# Fitting a helical minibinder to a Lactobacillus transcription regulator

The site on this Lactobacillus transcription regulator posed a problem of mixed chemistry. Its helices presented aromatic and aliphatic side chains right beside charged ones, so a binder had to cover nonpolar surface while leaving the nearby charges either paired or in water.

Target sequence: MRKLTTYEILRKELTRGIITKYSVTQFCKATGMSRGVFYNTYTGLTDLFCKSIQAEIKTHFREYGDCQSNKLIFAFLRQIGNDRLFYTNIYRLTRKKHTTHICNQINRTLFTEMQKYLFNSDYSNKHIKSMTNILLAHITNWIDHGCDAHVLDVYTDVAIILPKQKDC

Starting binder sequence: MSPEVRLENAIVEALNLIGEVMTRHGNSNPADIHAAKKRFLREVSQTPPDEQPAFVDAAIARLRAA

Backbone model:
């Protein structure tokens, strides 16, 4: 019976409270996965966290791909705010060791999804990349502060750089 | 969908309309649009919670008419 996916288990593990330490051993115990299977699948915890976030981004764009950009982006921010323990714990667990790597991987995935979402738009790839960079910087700063700002304020701050949806 | 989510979605719609209306009337300055959006958020926050949905709906109607 498939009750919970690997990423659903990770989410449960990282939303119990403030997490300052987390190990491959703890994850393997929670999932029933051997350490051998873990390292055959992931290069380490940072890779696991990155792939979990990448999957979430892909799922979000799949679910909201037909919505106007304001709804897609606001729903994305709301999801992050609703899961602030998950994102702030991952940020806390990775910031000193692998922040550049995880940020680059997330940026690439978000850029790819934005390109697909804006297919046939008048936005150049350079413009889409710029929008992606600015959006991710705002999100990263929000997470760095424990997602303490109200989601509507975060949305308002990024809205001026977001793409406009063409008329349907 | 929860009432809180419905209200948030309505506020986002109003915020986007503010930008559209200002641009249509000749002001596409990002700082001016940002300030107008922040003023709207402040007005919503100063409105009693049970009146906020009606306040936002009325703002949307005015913005669509502008």
């Amino acid at each position: 019976m498939r009750k919970l996916t690997t990423y659903e288990i990770l989410r449960k593990e990282l939303t119990r409270g403030i997490i300052t330490k987390y190990s491959v051993t703890q994850f393997c115990k929670a999932t029933g996965m051997s350490r051998g299977v873990f390292y055959n699948t992931y290069t380490g915890l940072t890779d696991l966290f990155c792939k979990s976030i990448q999957a979430e981004i892909k799922t979000h764009f799949r679910e909201y791909g037909d919505c106007q950009s304001n709804k897609l982006i606001f729903a994305f921010l709301r999801q992050i705010g609703n899961d602030r323990l998950f994102y702030t714990n991952i940020y806390r667990l990775t910031r000193k060791k692998h922040t550049t790597h995880i940020c680059n991987q997330i940026n690439r995935t978000l850029f790819t999804e934005m390109q697909k979402y804006l297919f046939n738009s008048d936005y150049s790839n350079k413009h889409i990349k710029s929008m992606t960079n600015i959006l991710l910087a705002h999100i990263t700063n929000w997470i760095d502060h424990g997602c303490d700002a109200h989601v509507l304020d975060v949305y308002t701050d990024v809205a001026i750089i977001l793409p406009k949806q063409k008329d349907c | 969908m929860s009432p809180e989510v419905r209200l948030e979605n309505a506020i986002v719609e109003a915020l986007n309309l503010i930008g559209e209306v200002m641009t249509r009337h000749g002001n596409s300055n990002p700082a001016d649009i940002h300030a107008a959006k922040k003023r709207f958020l402040r007005e919503v926050s100063q409105t009693p919670p049970d009146e906020q949905p009606a306040f936002v709906d009325a703002a949307i109607a005015r913005l669509r008419a502008a």

All structures were computed models, and all binding outcomes were predictions drawn from them rather than measurements. Each candidate carried one mutation in the 66-residue binder and was compared with the best design so far.

## Nonpolar contacts on both helices

The first candidate carried L41H on binder helix 2, where leucine had rested against the target's Leu152 and Asp153. With this mutation, the binder was predicted to bind far worse. No reliable pose emerged, so it could only be inferred that a polar ring was a poor partner for Leu152.

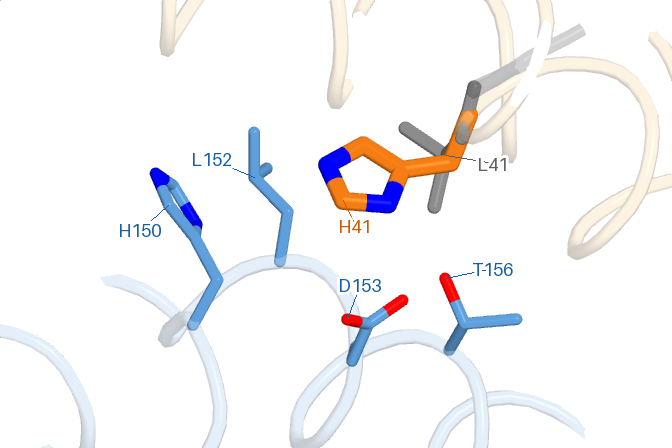
Binder mutation L41H near target His150, Leu152, Asp153 and Thr156, with the old side chain gray, the new one orange and target residues blue. These views use one predicted model apiece and draw its polar contacts as dashes; some don't hold up in repeat predictions, and the text doesn't count them.

On helix 1, V12Q replaced a valine that touched the target's Phe74 and Tyr155. The model flagged it as probably far looser than the starting design. The binder's placement was uncertain, plausibly because a longer side chain ending in an amide fitted badly against these aromatic rings.

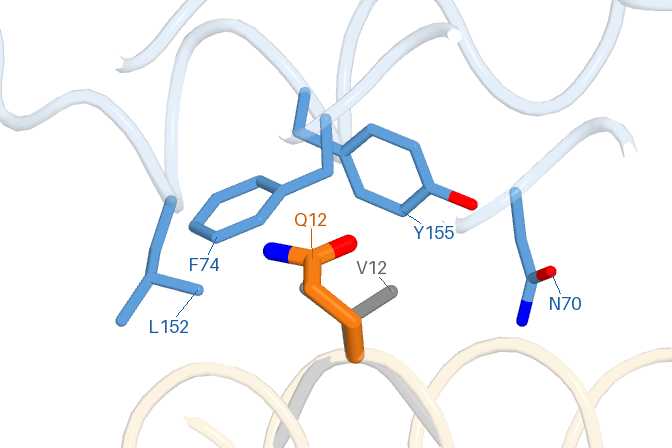
V12Q laid onto the earlier design's pose, with target Asn70, Phe74, Leu152 and Tyr155.

## Helix 1 around target Phe74

N9F exchanged a binder asparagine that hydrogen-bonded to the target's Arg78. In this mutant, predicted binding was greatly enhanced, and it became the best design so far. Phe9 lay against target Lys71, Phe74 and Ala75, and burying that broad surface probably outweighed the loss of a hydrogen bond.

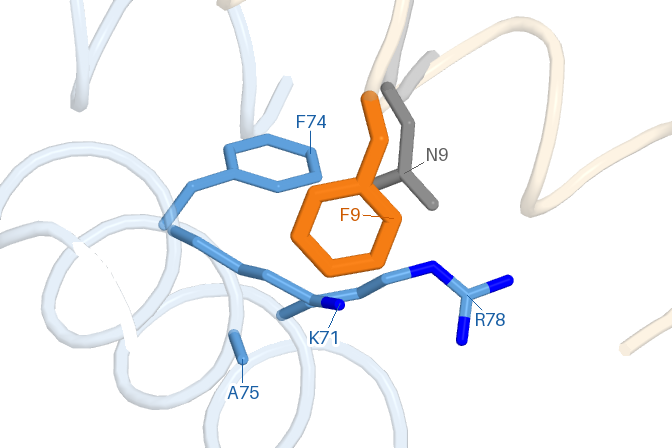
N9F with target Lys71, Phe74, Ala75 and Arg78.

With Phe9 carried forward, V12L enlarged the binder valine, which now touched target Asn70 as well as Phe74 and Tyr155. Per the model, binding moved sharply downward, so valine stayed. Leu12 still reached both rings but not Asn70, and binder Leu15 lost its contact with Tyr155. The extra bulk may have propped the helix away, suggesting that shape mattered here as well as hydrophobicity.

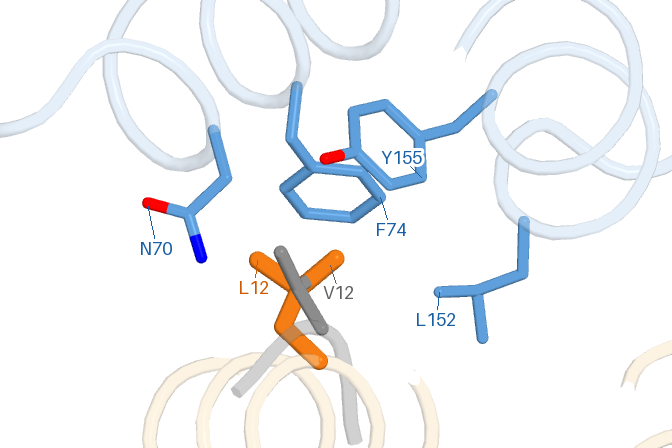
V12L with target Asn70, Phe74, Leu152 and Tyr155.

## Contacts near target Asp153 and Arg78

L41A shortened the binder leucine that met target Leu152 and Asp153. With alanine there, the binder was expected to bind far worse than the Phe9 design. The model settled on no dependable arrangement; a lone methyl group presumably left too much of Leu152 uncovered.

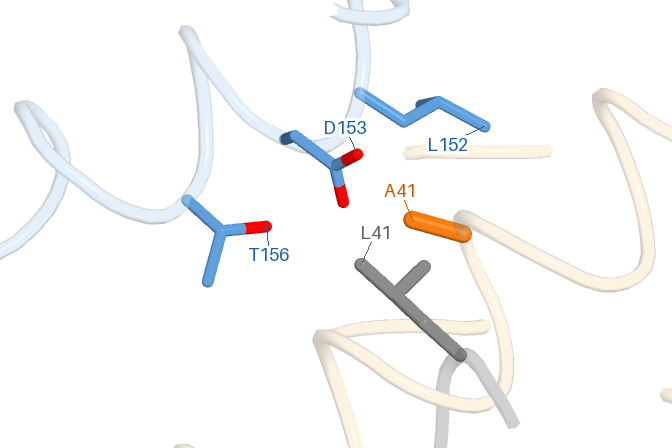
L41A with target Leu152, Asp153 and Thr156.

E8W replaced a helix 1 glutamate that leaned on target Phe74 and formed a salt bridge with Arg78. This candidate was flagged as probably far looser than the best design so far. The modelled binder adopted a different pose, with Trp8 against target Cys103, Ile106, Asn107, Leu136 and Ala137, and hydrogen-bonded to Thr140 and the Leu136 backbone. Losing the charge pair while adding bulk likely undermined the original fit, and the new contacts did not compensate.

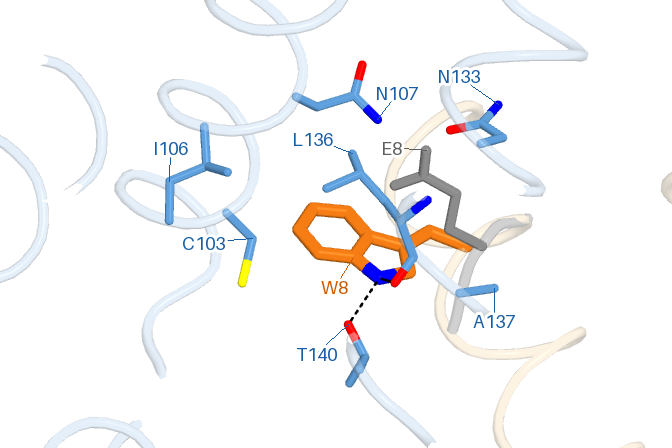
E8W with the old binder laid onto the new pose, near target Cys103, Ile106, Asn107, Leu136, Ala137 and Thr140.

L41H was then tried in the Phe9 design, again removing the leucine beside target Leu152 and Asp153. The mutant's computed binding was greatly diminished. This time His41 could be placed, touching Leu152 and hydrogen-bonding to Asp153, while binder Lys37 lost contact with target Thr156. A polar bond apparently could not substitute for leucine's nonpolar fit.

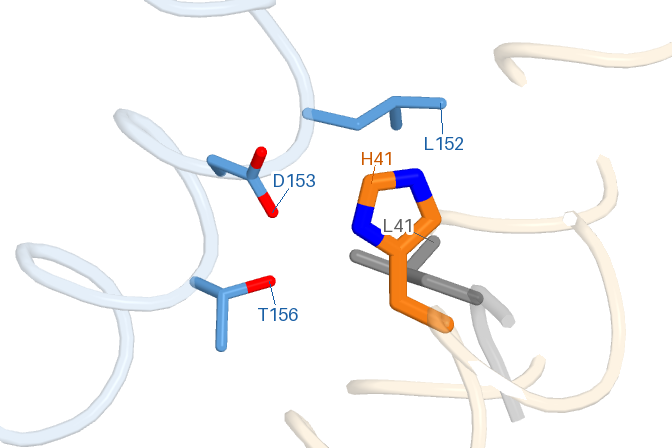
L41H with target Leu152, Asp153 and Thr156.

## Helix 1 along the target's aromatic patch

N16G removed the binder side chain that lay against target Asn70. Per the model, binding moved neither up nor down, and asparagine was retained. Gly16 made no persistent contact with the target, implying that the asparagine had contributed little.

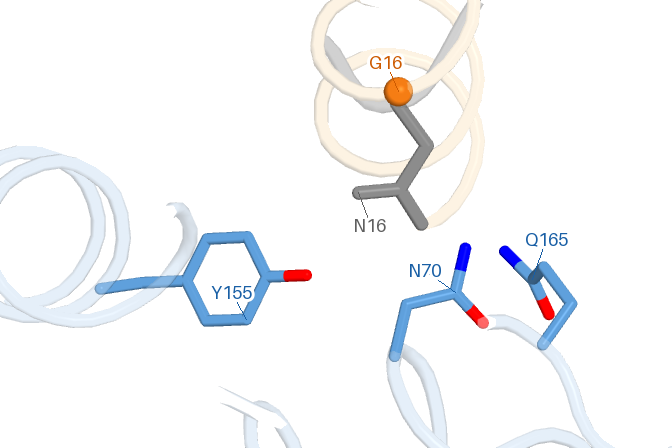
N16G with target Asn70, Tyr155 and Gln165.

L15Y put an aromatic ring in place of the binder leucine touching target Tyr155. With this change, the binder was predicted to bind far worse. There was no trustworthy pose to inspect, but the rigid, hydroxyl-tipped ring may have been too long or too polar for the space leucine filled.

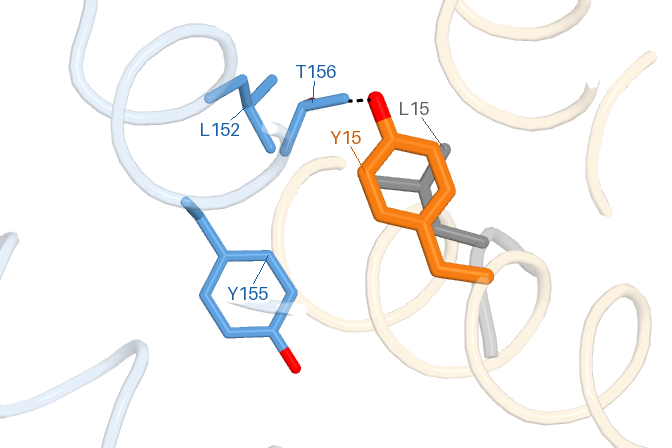
L15Y with target Leu152, Tyr155 and Thr156.

F9L swapped out the binder ring that spanned target Lys71, Phe74 and Ala75. The model marked it as probably looser than the best design so far, and Phe9 stayed. Leu9 reached only Phe74, which supported the idea that phenylalanine's advantage lay in the breadth of surface it covered.

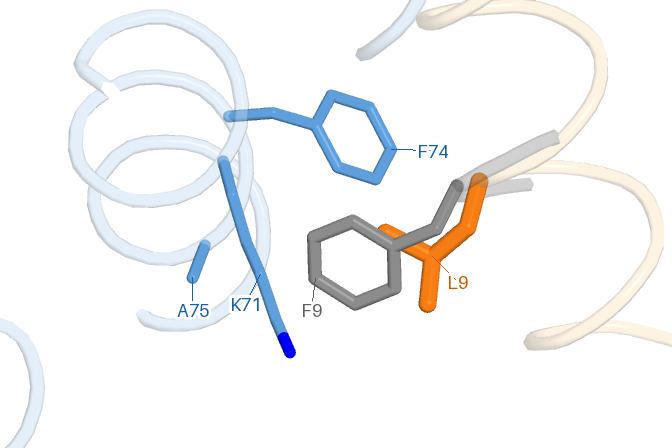
F9L with target Lys71, Phe74 and Ala75.

## Helix 2 around target Thr156

K38H altered a binder lysine that formed a salt bridge with target Asp153 and rested on Thr156. Predicted binding was diminished in this mutant. His38 touched both residues and added a hydrogen bond to target Asp157, but a mostly neutral histidine probably could not replace lysine's full positive charge.

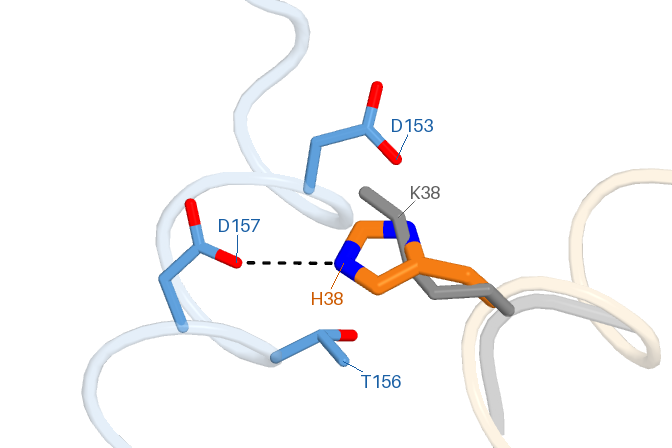
K38H with target Asp153, Thr156 and Asp157.

K37R changed the neighbouring binder lysine, which also contacted target Thr156. Per the model, binding moved upward, and Arg37 joined Phe9 in the best design so far. Arginine kept the Thr156 contact, while binder Ile33 gained one with target Ile160. A small settling of helix 2 may have helped, though the arginine's own contacts did not explain the gain.

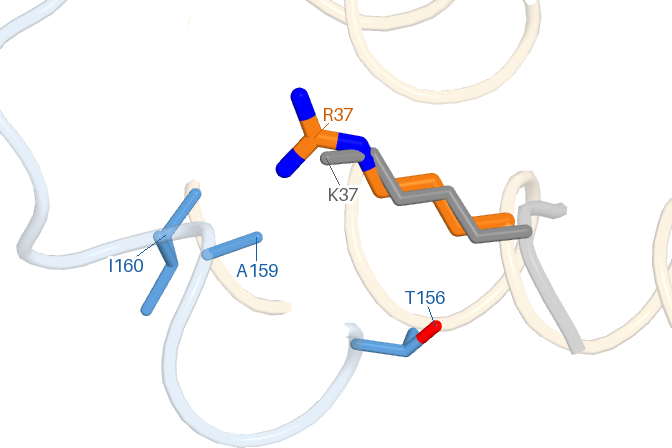
K37R with target Thr156, Ala159 and Ile160.

In that design, K38A trimmed away the binder lysine that paired with target Asp153 and touched Thr156. Once it was gone, the binder was expected to bind worse, so Lys38 remained. Ala38 had no lasting contact with the target. As with histidine, the missing salt bridge was the likely cost.

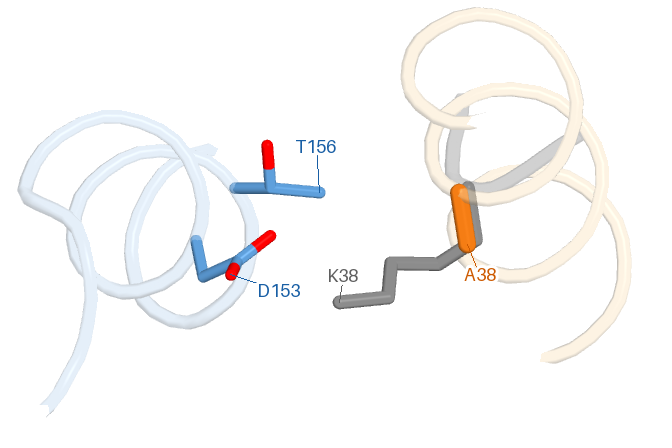
K38A with target Asp153 and Thr156.

## The polar positions of helix 1

N16T placed threonine where the binder's asparagine met target Asn70. The model flagged it as probably tighter than the best design so far, and it was carried forward with Phe9 and Arg37. Thr16 hydrogen-bonded to Asn70 and touched Gln165 in a target loop. Its compact, hydroxyl-bearing side chain seemed to supply a fit that neither asparagine nor glycine offered.

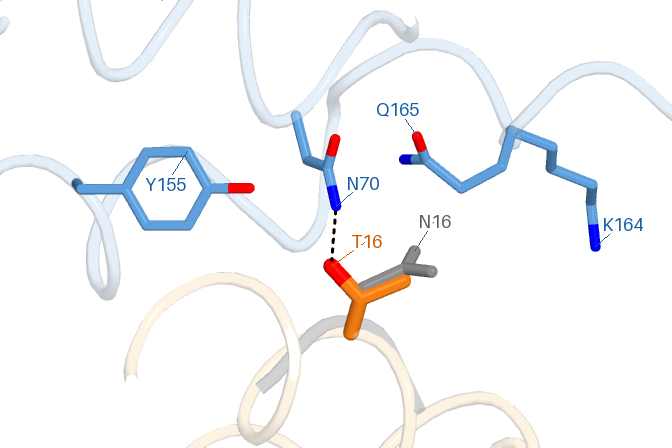
N16T with target Asn70, Tyr155, Lys164 and Gln165.

E8R reversed the charge of the binder glutamate that sat against target Phe74 and paired with Arg78. The mutant's predicted binding was severely diminished. The pose changed, with Arg8 hydrogen-bonding to the backbone of target Leu162 and lying along Lys164. Repulsion from Arg78 may have contributed, although the loss shared with the tryptophan variant was the salt bridge.

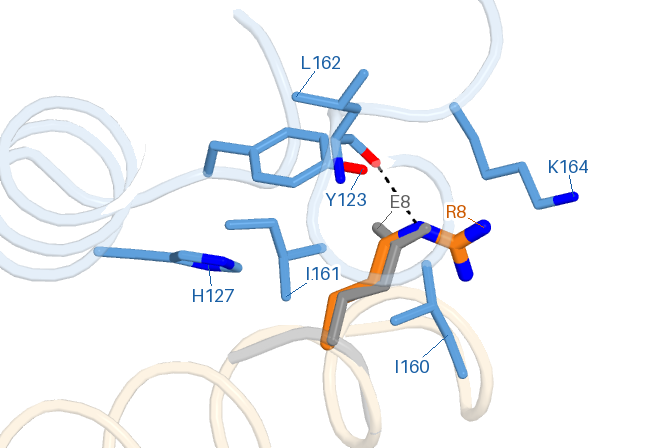
E8R with the old binder laid onto the new pose, near target Tyr123, His127, Ile160, Ile161, Leu162 and Lys164.

## The target helix from Tyr155 to Ile160

R37Y replaced the binder arginine resting on target Thr156. Modelled binding stayed about level, and Arg37 was kept. Tyr37 covered target Thr156, Ala159 and Ile160, but binder Glu8 lost its close packing with target Arg78, as did binder Lys38 with Thr156. The gains and losses may have cancelled.

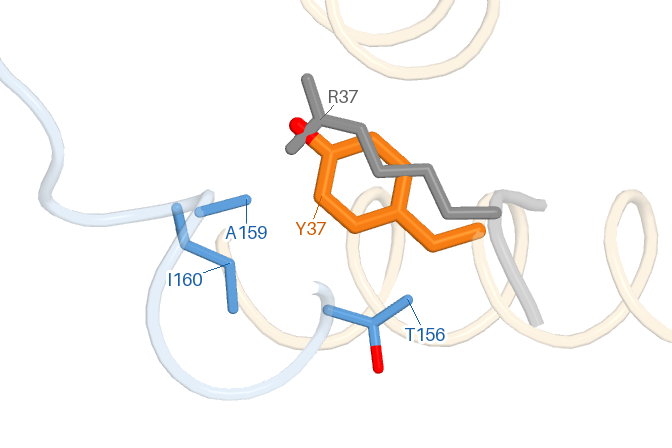
R37Y with target Thr156, Ala159 and Ile160.

L15K introduced a charge where the binder's leucine met target Tyr155. With lysine there, the binder was predicted to bind far worse, and the mutation was dropped. The complex could not be modelled with confidence. Together with the tyrosine result, this suggested a position that tolerated longer, more polar side chains poorly.

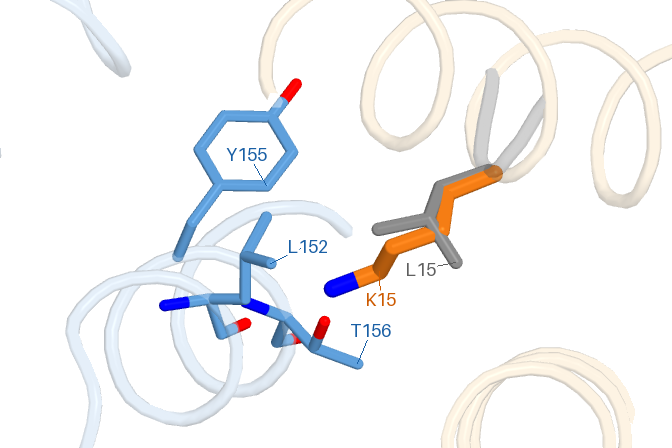
L15K laid onto the earlier design's pose, with target Leu152, Tyr155 and Thr156.

## The whole interface

The best design overall combined N9F, N16T and K37R. It had a confidently modelled interface and was predicted to bind far better than the start.

Final binder sequence: MSPEVRLEFAIVEALTLIGEVMTRHGNSNPADIHAARKRFLREVSQTPPDEQPAFVDAAIARLRAA

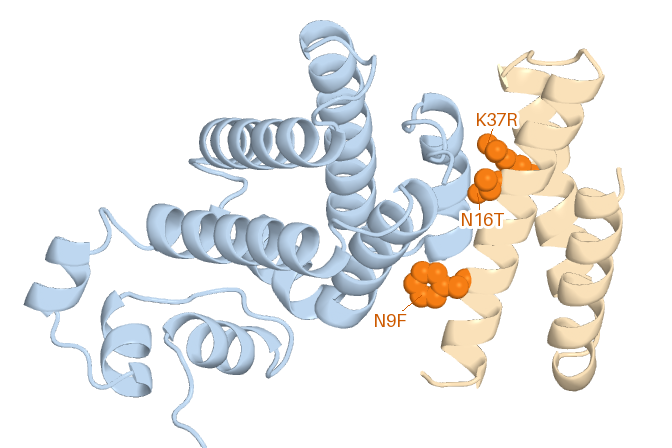
The final complex, with the target pale blue, the binder pale orange and side chains that differ from the start as orange spheres.

The predictions favored a closely fitted nonpolar core: binder Val12 against target Phe74 and Tyr155, Leu15 against Tyr155, and Leu41 against Leu152. Every replacement tried at these positions was heavily penalized, even valine to leucine. Binder position 9 did best with a broad aromatic ring across target Lys71, Phe74 and Ala75.

Around that core, the predictions favored complementary charges, with binder Glu8 facing target Arg78 and binder Lys38 facing target Asp153, plus a small hydrogen-bonding threonine at 16 for target Asn70. Binder position 37 was more permissive, with arginine ahead of lysine and tyrosine about equal to arginine. The changes to avoid were resizing the aliphatic core, adding polarity to it, and giving up either salt bridge, even in exchange for new contacts.